Substitutions in a minibinder against a Salvia kirola-like protein

The target is a kirola-like protein from Salvia incertae sedis, and the chain used here may be a single domain of it.

Target sequence: MGKLASQTRIKWEGDLFHLFLFPYQFSEIAPQVVHSVDLLAGSWGTVGSIISWTYMFGGAKCVAKERIEAIDMKKKSITFKVIEGDLLKLYSEFKIICEMESDGDGEDKVYKCALEYEKRSDEAPEPTVFMDFLLNFMKDIERSRRLVPN

The binder is a helical minibinder of 78 residues, starting from: MDSDDDEDDRRAVNFIAAMFKEAIKKVFRRIADSSDDDDDDDDDDRRRRLMRLLRDALRRMRKLLRKARREMRRRRNQ

Predicted structure:
């Protein structure tokens, strides 16, 4: 079982955690990175729901289906388990654990991300570049919102 | 029908390639960052290390692609 954790600071007006409960908003905010987010089963913001993502990674179109494994409203934490898609070509297990911290009502937020994974073989790379992609995507989200007037 | 399977294969190839491309770029950045150690006699040694890393990354990528293609064929034949 491999683990990787990192974080980034982001300025975000409003509830950053809400985006992760209703992630179709990501394809509205930054469509050049997240092309679509579709609900395949269950309901948005519920444990057990299944979500399909189409996204750009390293200049390549990628897909993933994820099940929401856990939601902790007090910690503002959500866990996505990858159940199908391109990540599973390299990993037999892959979970993305997102946690959002804030300083109360301020705009300063910290996006914390942990990846829990098993490699399908020793040839698979550590997912450090995918972690970087996730952190950079949050900066893309921040940048896209700041371009909106007012 | 078979075009859907081909598209799945292309996506897998592209994703695996992207993961290795980004890993290779990180290696280049590490080598560039360490070049300020004032050791010009190590240029050939750094080049040899880089070539080994690239060769290893290409070998690993090829192996993963073969495994992925075998798995896709096995699923279609069931």
């Amino acid at each position: 079982m491999g683990k990787l954790a990192s974080q980034t600071r982001i300025k975000w007006e409003g509830d950053l955690f809400h985006l992760f409960l209703f992630p179709y908003q990501f394809s509205e905010i930054a469509p050049q990175v997240v092309h679509s987010v579709d609900l395949l089963a269950g309901s948005w913001g519920t444990v057990g729901s299944i979500i399909s993502w189409t996204y750009m990674f390293g200049g390549a179109k990628c897909v993933a289906k994820e099940r929401i494994e856990a939601i902790d409203m007090k910690k503002k934490s959500i866990t996505f388990k990858v159940i199908e898609g391109d990540l599973l070509k390299l990993y037999s297990e892959f979970k993305i654990i997102c946690e959002m911290e804030s300083d109360g009502d301020g705009e300063d937020k910290v996006y914390k991300c942990a990846l829990e994974y098993e490699k399908r073989s020793d040839e698979a790379p550590e997912p450090t570049v995918f972690m970087d992609f996730l952190l950079n995507f949050m900066k893309d989200i921040e940048r896209s919102r700041r371009l909106v007037p007012n | 029908m078979d075009s859907d399977d081909d598209e799945d294969d292309r996506r897998a190839v592209n994703f695996i390639a992207a993961m290795f491309k980004e890993a290779i770029k990180k290696v280049f950045r590490r080598i560039a960052d360490s070049s300020d150690d004032d050791d010009d006699d190590d240029d050939d040694d750094r080049r040899r290390r880089l070539m080994r890393l690239l060769r290893d990354a290409l070998r690993r990528m090829r192996k993963l692609l073969r495994k992925a293609r075998r798995e896709m064929r096995r699923r279609r034949n069931q």

The target's site takes in strand residues around F57 and C62, a helical stretch from D86 to L90, and a loop carrying E123 and P125 that leads into a helix with T128, V129 and D132. All structures and changes in binding described here come from computation, and none is measured. Each round makes one or more substitutions in the current lead, the best design up to that point.

In round 1, the interface after L64->N is predicted to be less stable than in the starting design. L64, on the binder's second helix, rests against target L90 and E123, and with asparagine the binder has no reliable placement. A shorter, polar side chain is probably a poor partner for the target's leucine.

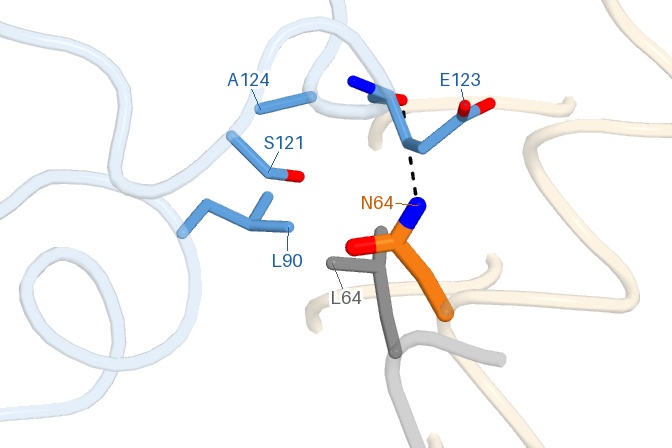
L64->N near target L90 and E123, with the old side chain gray, the new one orange and target residues blue. In every panel, a dashed line is a polar contact in that particular model; a bond that most other predictions lack is treated as absent in the text.

Against the target, the A18->N variant is expected to perform on par with the current lead. A18, on the binder's first helix, lies against target F57. Asparagine keeps that contact, hydrogen bonds to the F57 backbone and reaches target G58, while binder M19 loses touch with target P125. The added hydrogen bond brings no net benefit, and alanine stays.

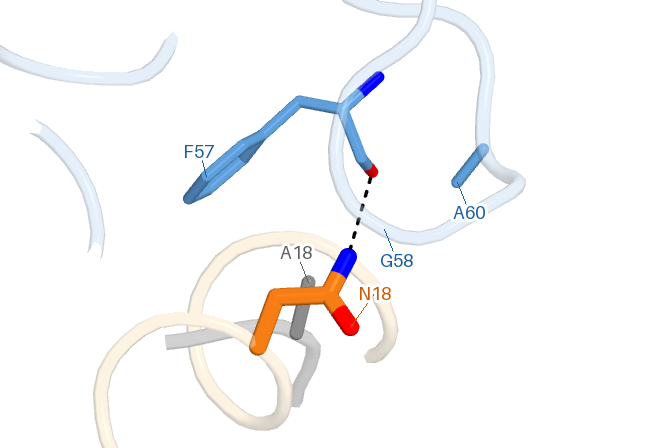
A18->N beside target F57, G58 and A60.

Modelled binding by the F15->W variant trails that of the current lead. F15, on the first helix, nestles among target F57, C62, D86, L87 and L90, a largely hydrophobic pocket. Tryptophan leaves the binder's position uncertain, which suggests that its double ring is too bulky for the space.

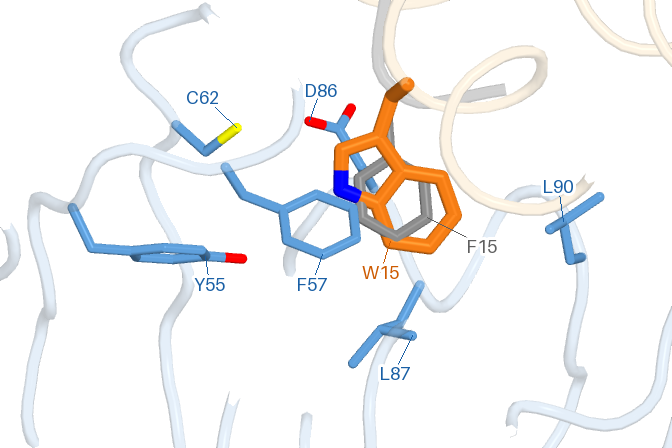
F15->W among target F57, C62, D86, L87 and L90.

Round 4 assesses F20->W, and the binder is predicted to underperform the current lead by a wide margin. F20, also on the first helix, leans on target P125, a common pairing of an aromatic ring with proline. No dependable complex emerges with tryptophan, so even a position with limited target contact may have little room to spare.

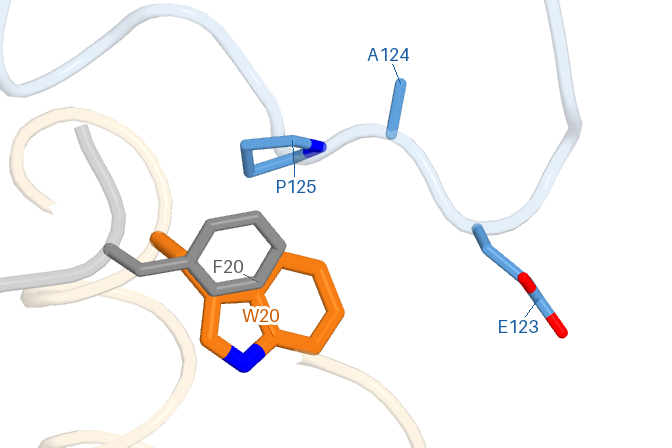
F20->W beside target E123, A124 and P125.

After R60->G, the computed interface is less stable. From the second helix, R60 lies along target E123 and hydrogen bonds to its backbone. The glycine variant cannot be placed with confidence. Glycine has no side chain to make these contacts and also tends to loosen helices, and either effect could contribute.

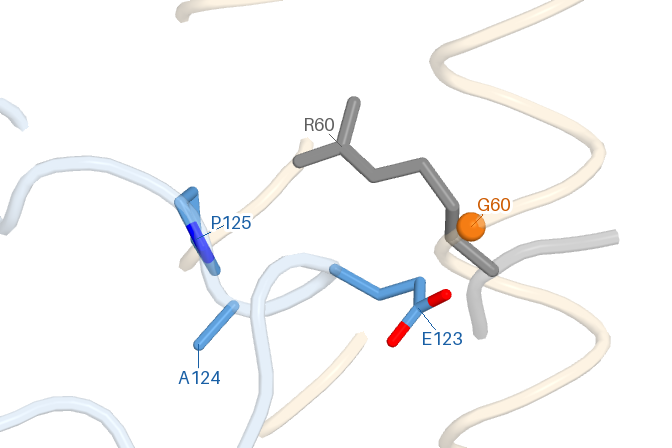
R60->G next to target E123, A124 and P125.

In round 6, the A12->Q variant is predicted to perform about as well as the current lead. Alanine and glutamine at this first-helix position both touch target K89. The longer side chain finds no new partner, and it is not carried forward.

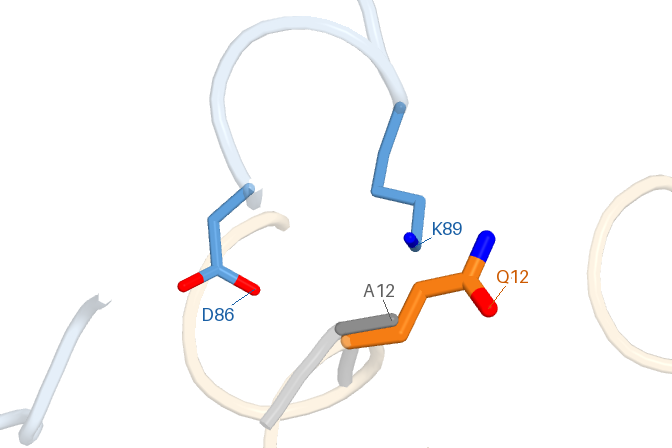
A12->Q near target D86 and K89.

Predicted binding by the K21->R/A23->E/D40->P variant surpasses that of the current lead. On the first helix, K21 has no steady target contact, whereas arginine grazes target G58. A23 just brushes target V129, and glutamate instead brushes target P125. Binder position 40 makes no lasting contact in either form, while binder R11 gains one with target K61. These small shifts do not clearly explain the gain, and no single substitution can take the credit. All three pass into the current lead.

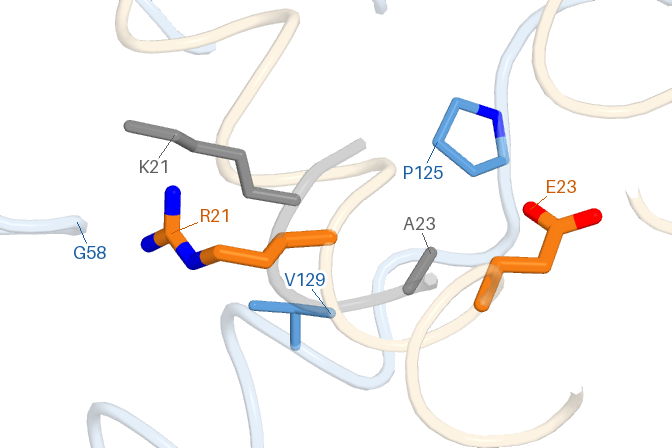
K21->R and A23->E with target G58, P125 and V129.

Round 8 assesses R60->K, and the modelled binder performs like the current lead. Lysine still lies against target E123 but gives up the backbone hydrogen bond. Elsewhere, binder E22 picks up target F57 and G58, binder E23 meets target V129, and binder M19 loses target Y91. A long, positive side chain seems sufficient beside this acidic loop, though arginine is retained.

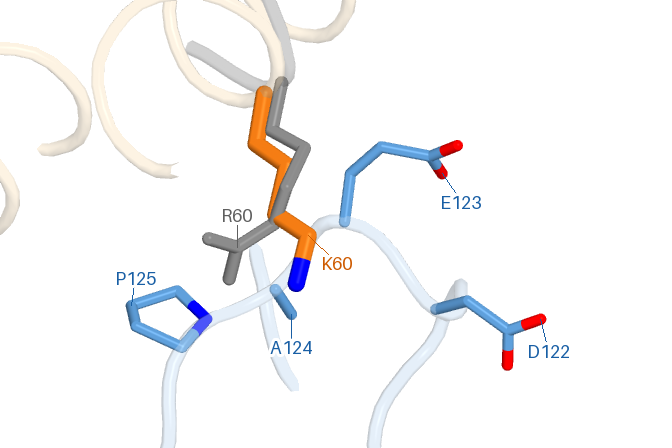
R60->K beside target D122, E123, A124 and P125.

The interface after N14->R is expected to be as stable as before. Both side chains only skim target A60 from the first helix, which suggests a position on the rim. New contacts from binder E22 to target G58 and binder K26 to target V129 make no clear difference, and N14 stays.

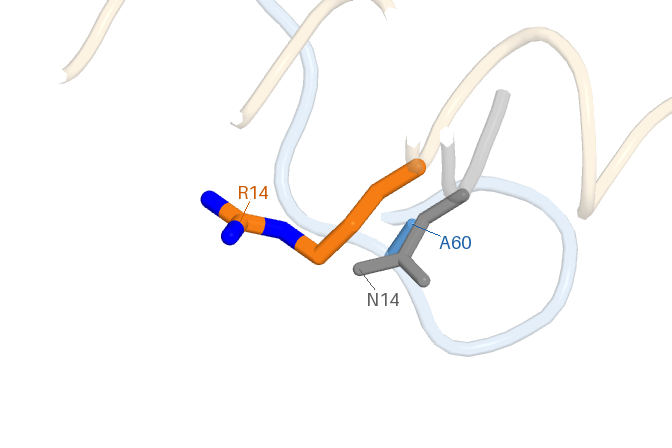
N14->R next to target A60.

Against the target, the F15->Y variant performs worse in the prediction than the current lead. Tyrosine keeps target F57, C62, D86 and L87 and adds a hydrogen bond to target Y55. However, it loses target L90, and binder R11 loses target K61. Accommodating the hydroxyl may shift the ring, at a cost in packing that the hydrogen bond does not repay.

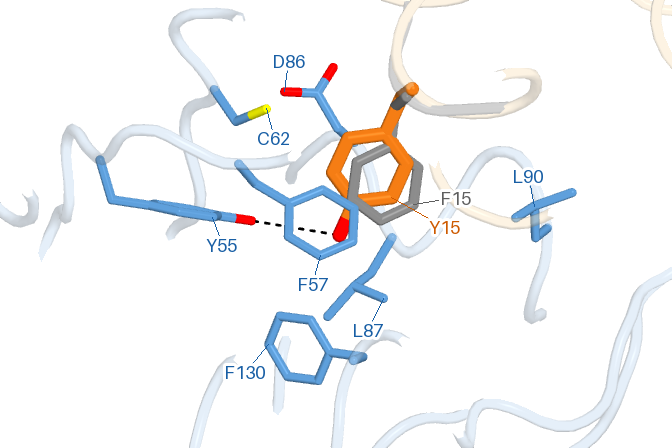
F15->Y among target Y55, F57, C62, D86, L87 and L90.

Computed binding by the F15->E variant falls far behind that of the current lead. The ring that fills the pocket between target F57 and L90 is gone, and the binder finds no convincing position. Burying a negative charge among hydrophobic residues, close to target D86, is likely to be costly.

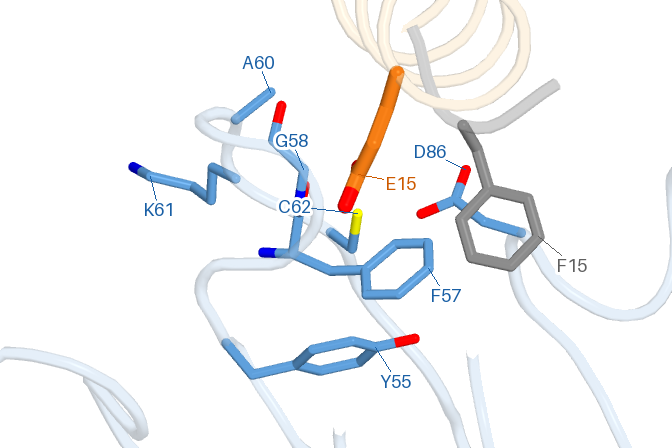
F15->E laid onto the earlier design's pose, with target Y55, F57, C62 and D86.

Round 12 assesses A12->R/N14->L/L64->N, and the binder is predicted to underperform the current lead badly. Beforehand, these binder positions touch target K89, A60 (faintly) and E123, respectively; afterwards, the complex is too uncertain to read. L64->N is already unfavorable alone in round 1, and arginine might repel target K89, but the shares of the three cannot be separated here.

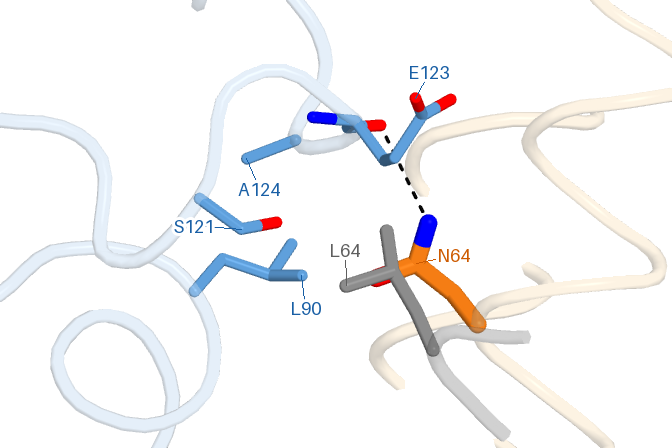
L64->N with target L90, S121, E123 and A124.

After F15->V, the modelled interface is less stable. Of the target residues that surround phenylalanine, valine touches only D86, leaving F57, C62, L87 and L90 behind. Hydrophobic character alone appears insufficient, since the side chain also has to reach across the pocket.

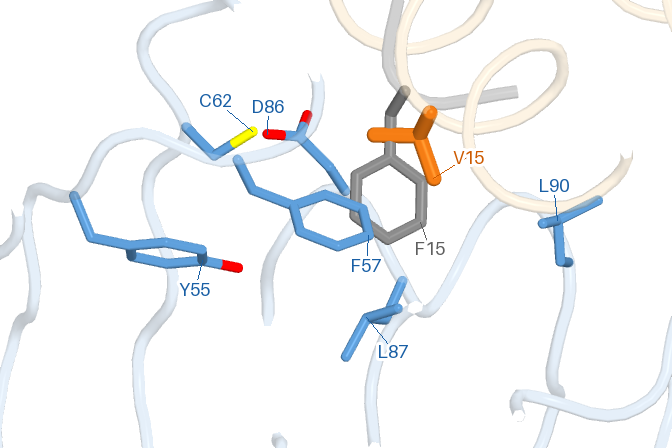
F15->V among target F57, C62, D86, L87 and L90.

In round 14, the E22->L variant is predicted to perform better than the current lead. Glutamate at this first-helix position rests on target V129. Leucine keeps that contact and also reaches target F57, and binder K26 now meets V129 too. A nonpolar side chain plausibly suits the gap between two hydrophobic target residues better than a carboxylate does. L22 joins the current lead.

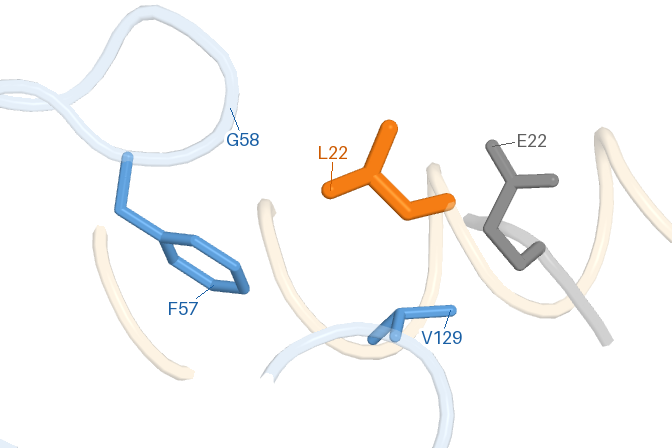
E22->L with target F57, G58 and V129.

Expected binding by the M19->V variant resembles that of the current lead. From the first helix, M19 stretches across target F57, L90, Y91, P125 and V129. Valine holds on to F57, L90 and P125, while binder E23 settles against P125 and V129 and hydrogen bonds to target T128. Those additions may offset the shorter reach. Methionine remains.

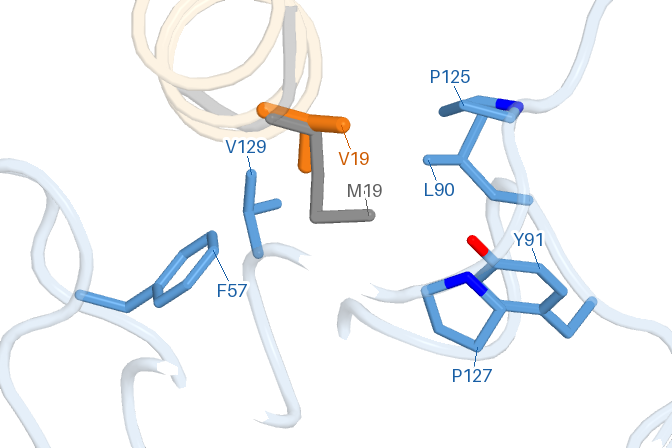
M19->V among target F57, L90, Y91, P125 and V129.

Round 16 assesses D5->Q/R60->F/R76->A, and the modelled binder underperforms the current lead. Binder positions 5 and 76 have no steady target contact before or after. Phenylalanine at 60 lies against target L90, E123 and A124 but cannot make arginine's hydrogen bond. Binder E23 gains target T128 and V129 and binder D56 gains target E123, yet binder M19 loses target Y91 and P125 and binder K26 loses V129. The ring may reseat the binder unfavorably, although its effect is not isolated.

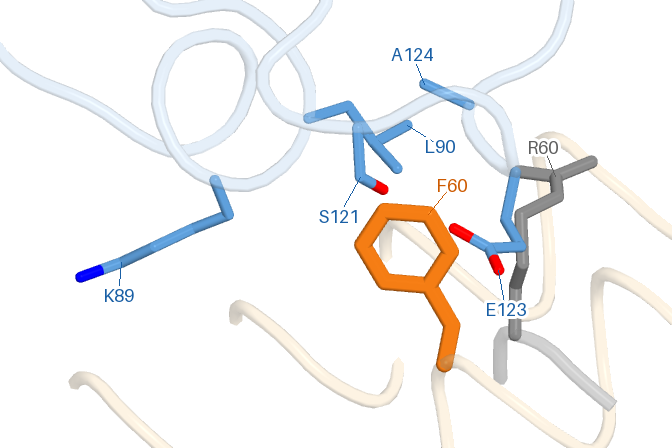
R60->F near target L90, E123 and A124, with the old binder laid onto the new pose.

The interface after M19->D is predicted to be far less stable. Methionine covers the hydrophobic surface running from target F57 and L90 to P125 and V129, and aspartate yields no trustworthy arrangement. Because the smaller valine is tolerated, buried charge is a likelier cause than lost length.

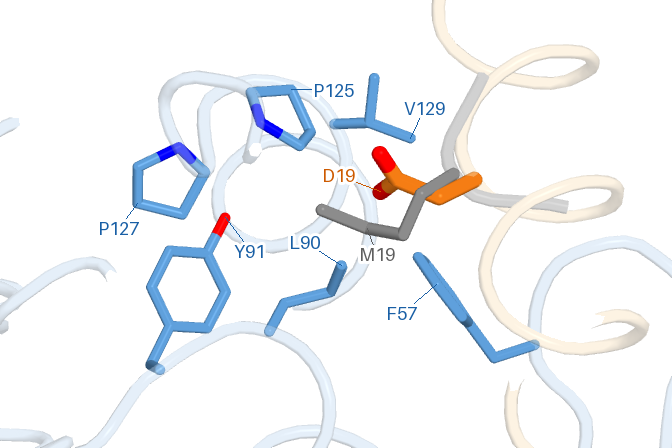
M19->D among target F57, L90, Y91, P125 and V129.

Against the target, the E23->Q variant is computed to perform on par with the current lead. Both side chains make only glancing contact with target P125 and V129, and binder M19 loses target Y91. The negative charge seems dispensable at this point, but glutamate is kept.

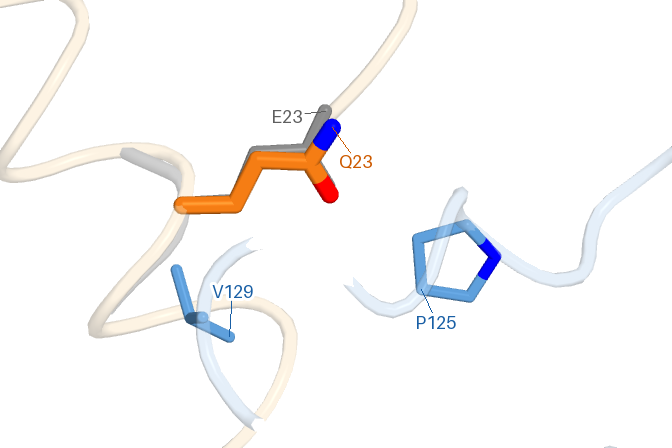
E23->Q beside target P125 and V129.

Predicted binding by the A57->L variant exceeds that of the current lead. Position 57, on the binder's second helix, has no steady target contact with either side chain. The differences appear elsewhere: binder E23 hydrogen bonds to target T128 and rests on target V129, while binder R60 comes near the like charge of target K119. Leucine may adjust how the binder's helices sit together, but its own contacts do not explain the result. The substitution is kept.

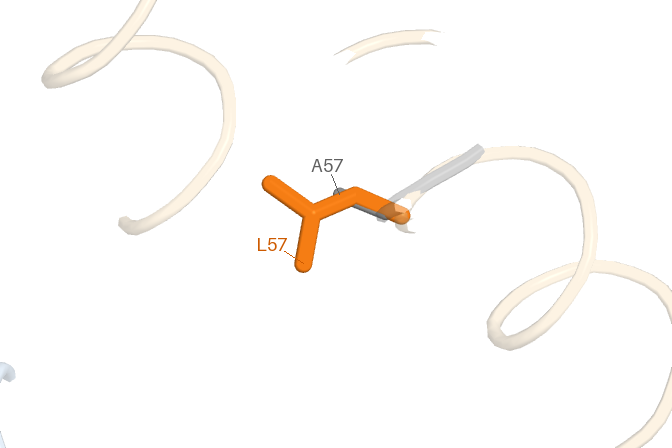
A57->L, with no target residue close enough to be drawn.

The best design overall carries K21->R/E22->L/A23->E/D40->P/A57->L. It is predicted to bind far better than the starting design, and its interface is modelled with confidence.

Final sequence: MDSDDDEDDRRAVNFIAAMFRLEIKKVFRRIADSSDDDDPDDDDDRRRRLMRLLRDLLRRMRKLLRKARREMRRRRNQ

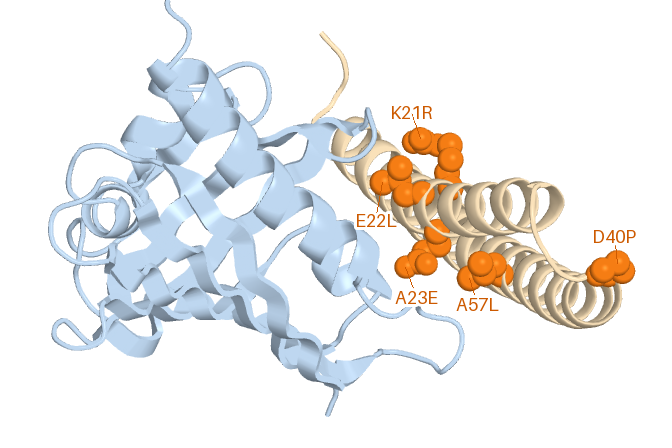
The whole final complex, with the target pale blue, the binder pale orange and side chains that differ from the start as orange spheres.

For this target, the predictions favor a helix that lays a closely fitted hydrophobic face across target F57, L90, P125 and V129. Binder position 15 does best with phenylalanine, ahead of larger, smaller, hydroxylated and charged alternatives. Position 19 takes a nonpolar side chain, either methionine or valine, position 20 prefers phenylalanine to tryptophan, and position 22 prefers leucine to glutamate. On the second helix, leucine is favored at 64 and, away from the target, at 57.

Around that core, the predictions favor polar partners for the target's acidic edge: arginine or lysine at binder position 60 beside target E123, accompanied in the final model by salt bridges from binder K63 to target E123 and binder K26 to target D132. Binder positions 12, 14, 18 and 23 tolerate the single polar substitutions tried, without gain. The things to avoid are negative charge at 15 or 19, tryptophan at 15 or 20, glycine at 60, asparagine at 64, and trading core packing for an extra hydrogen bond.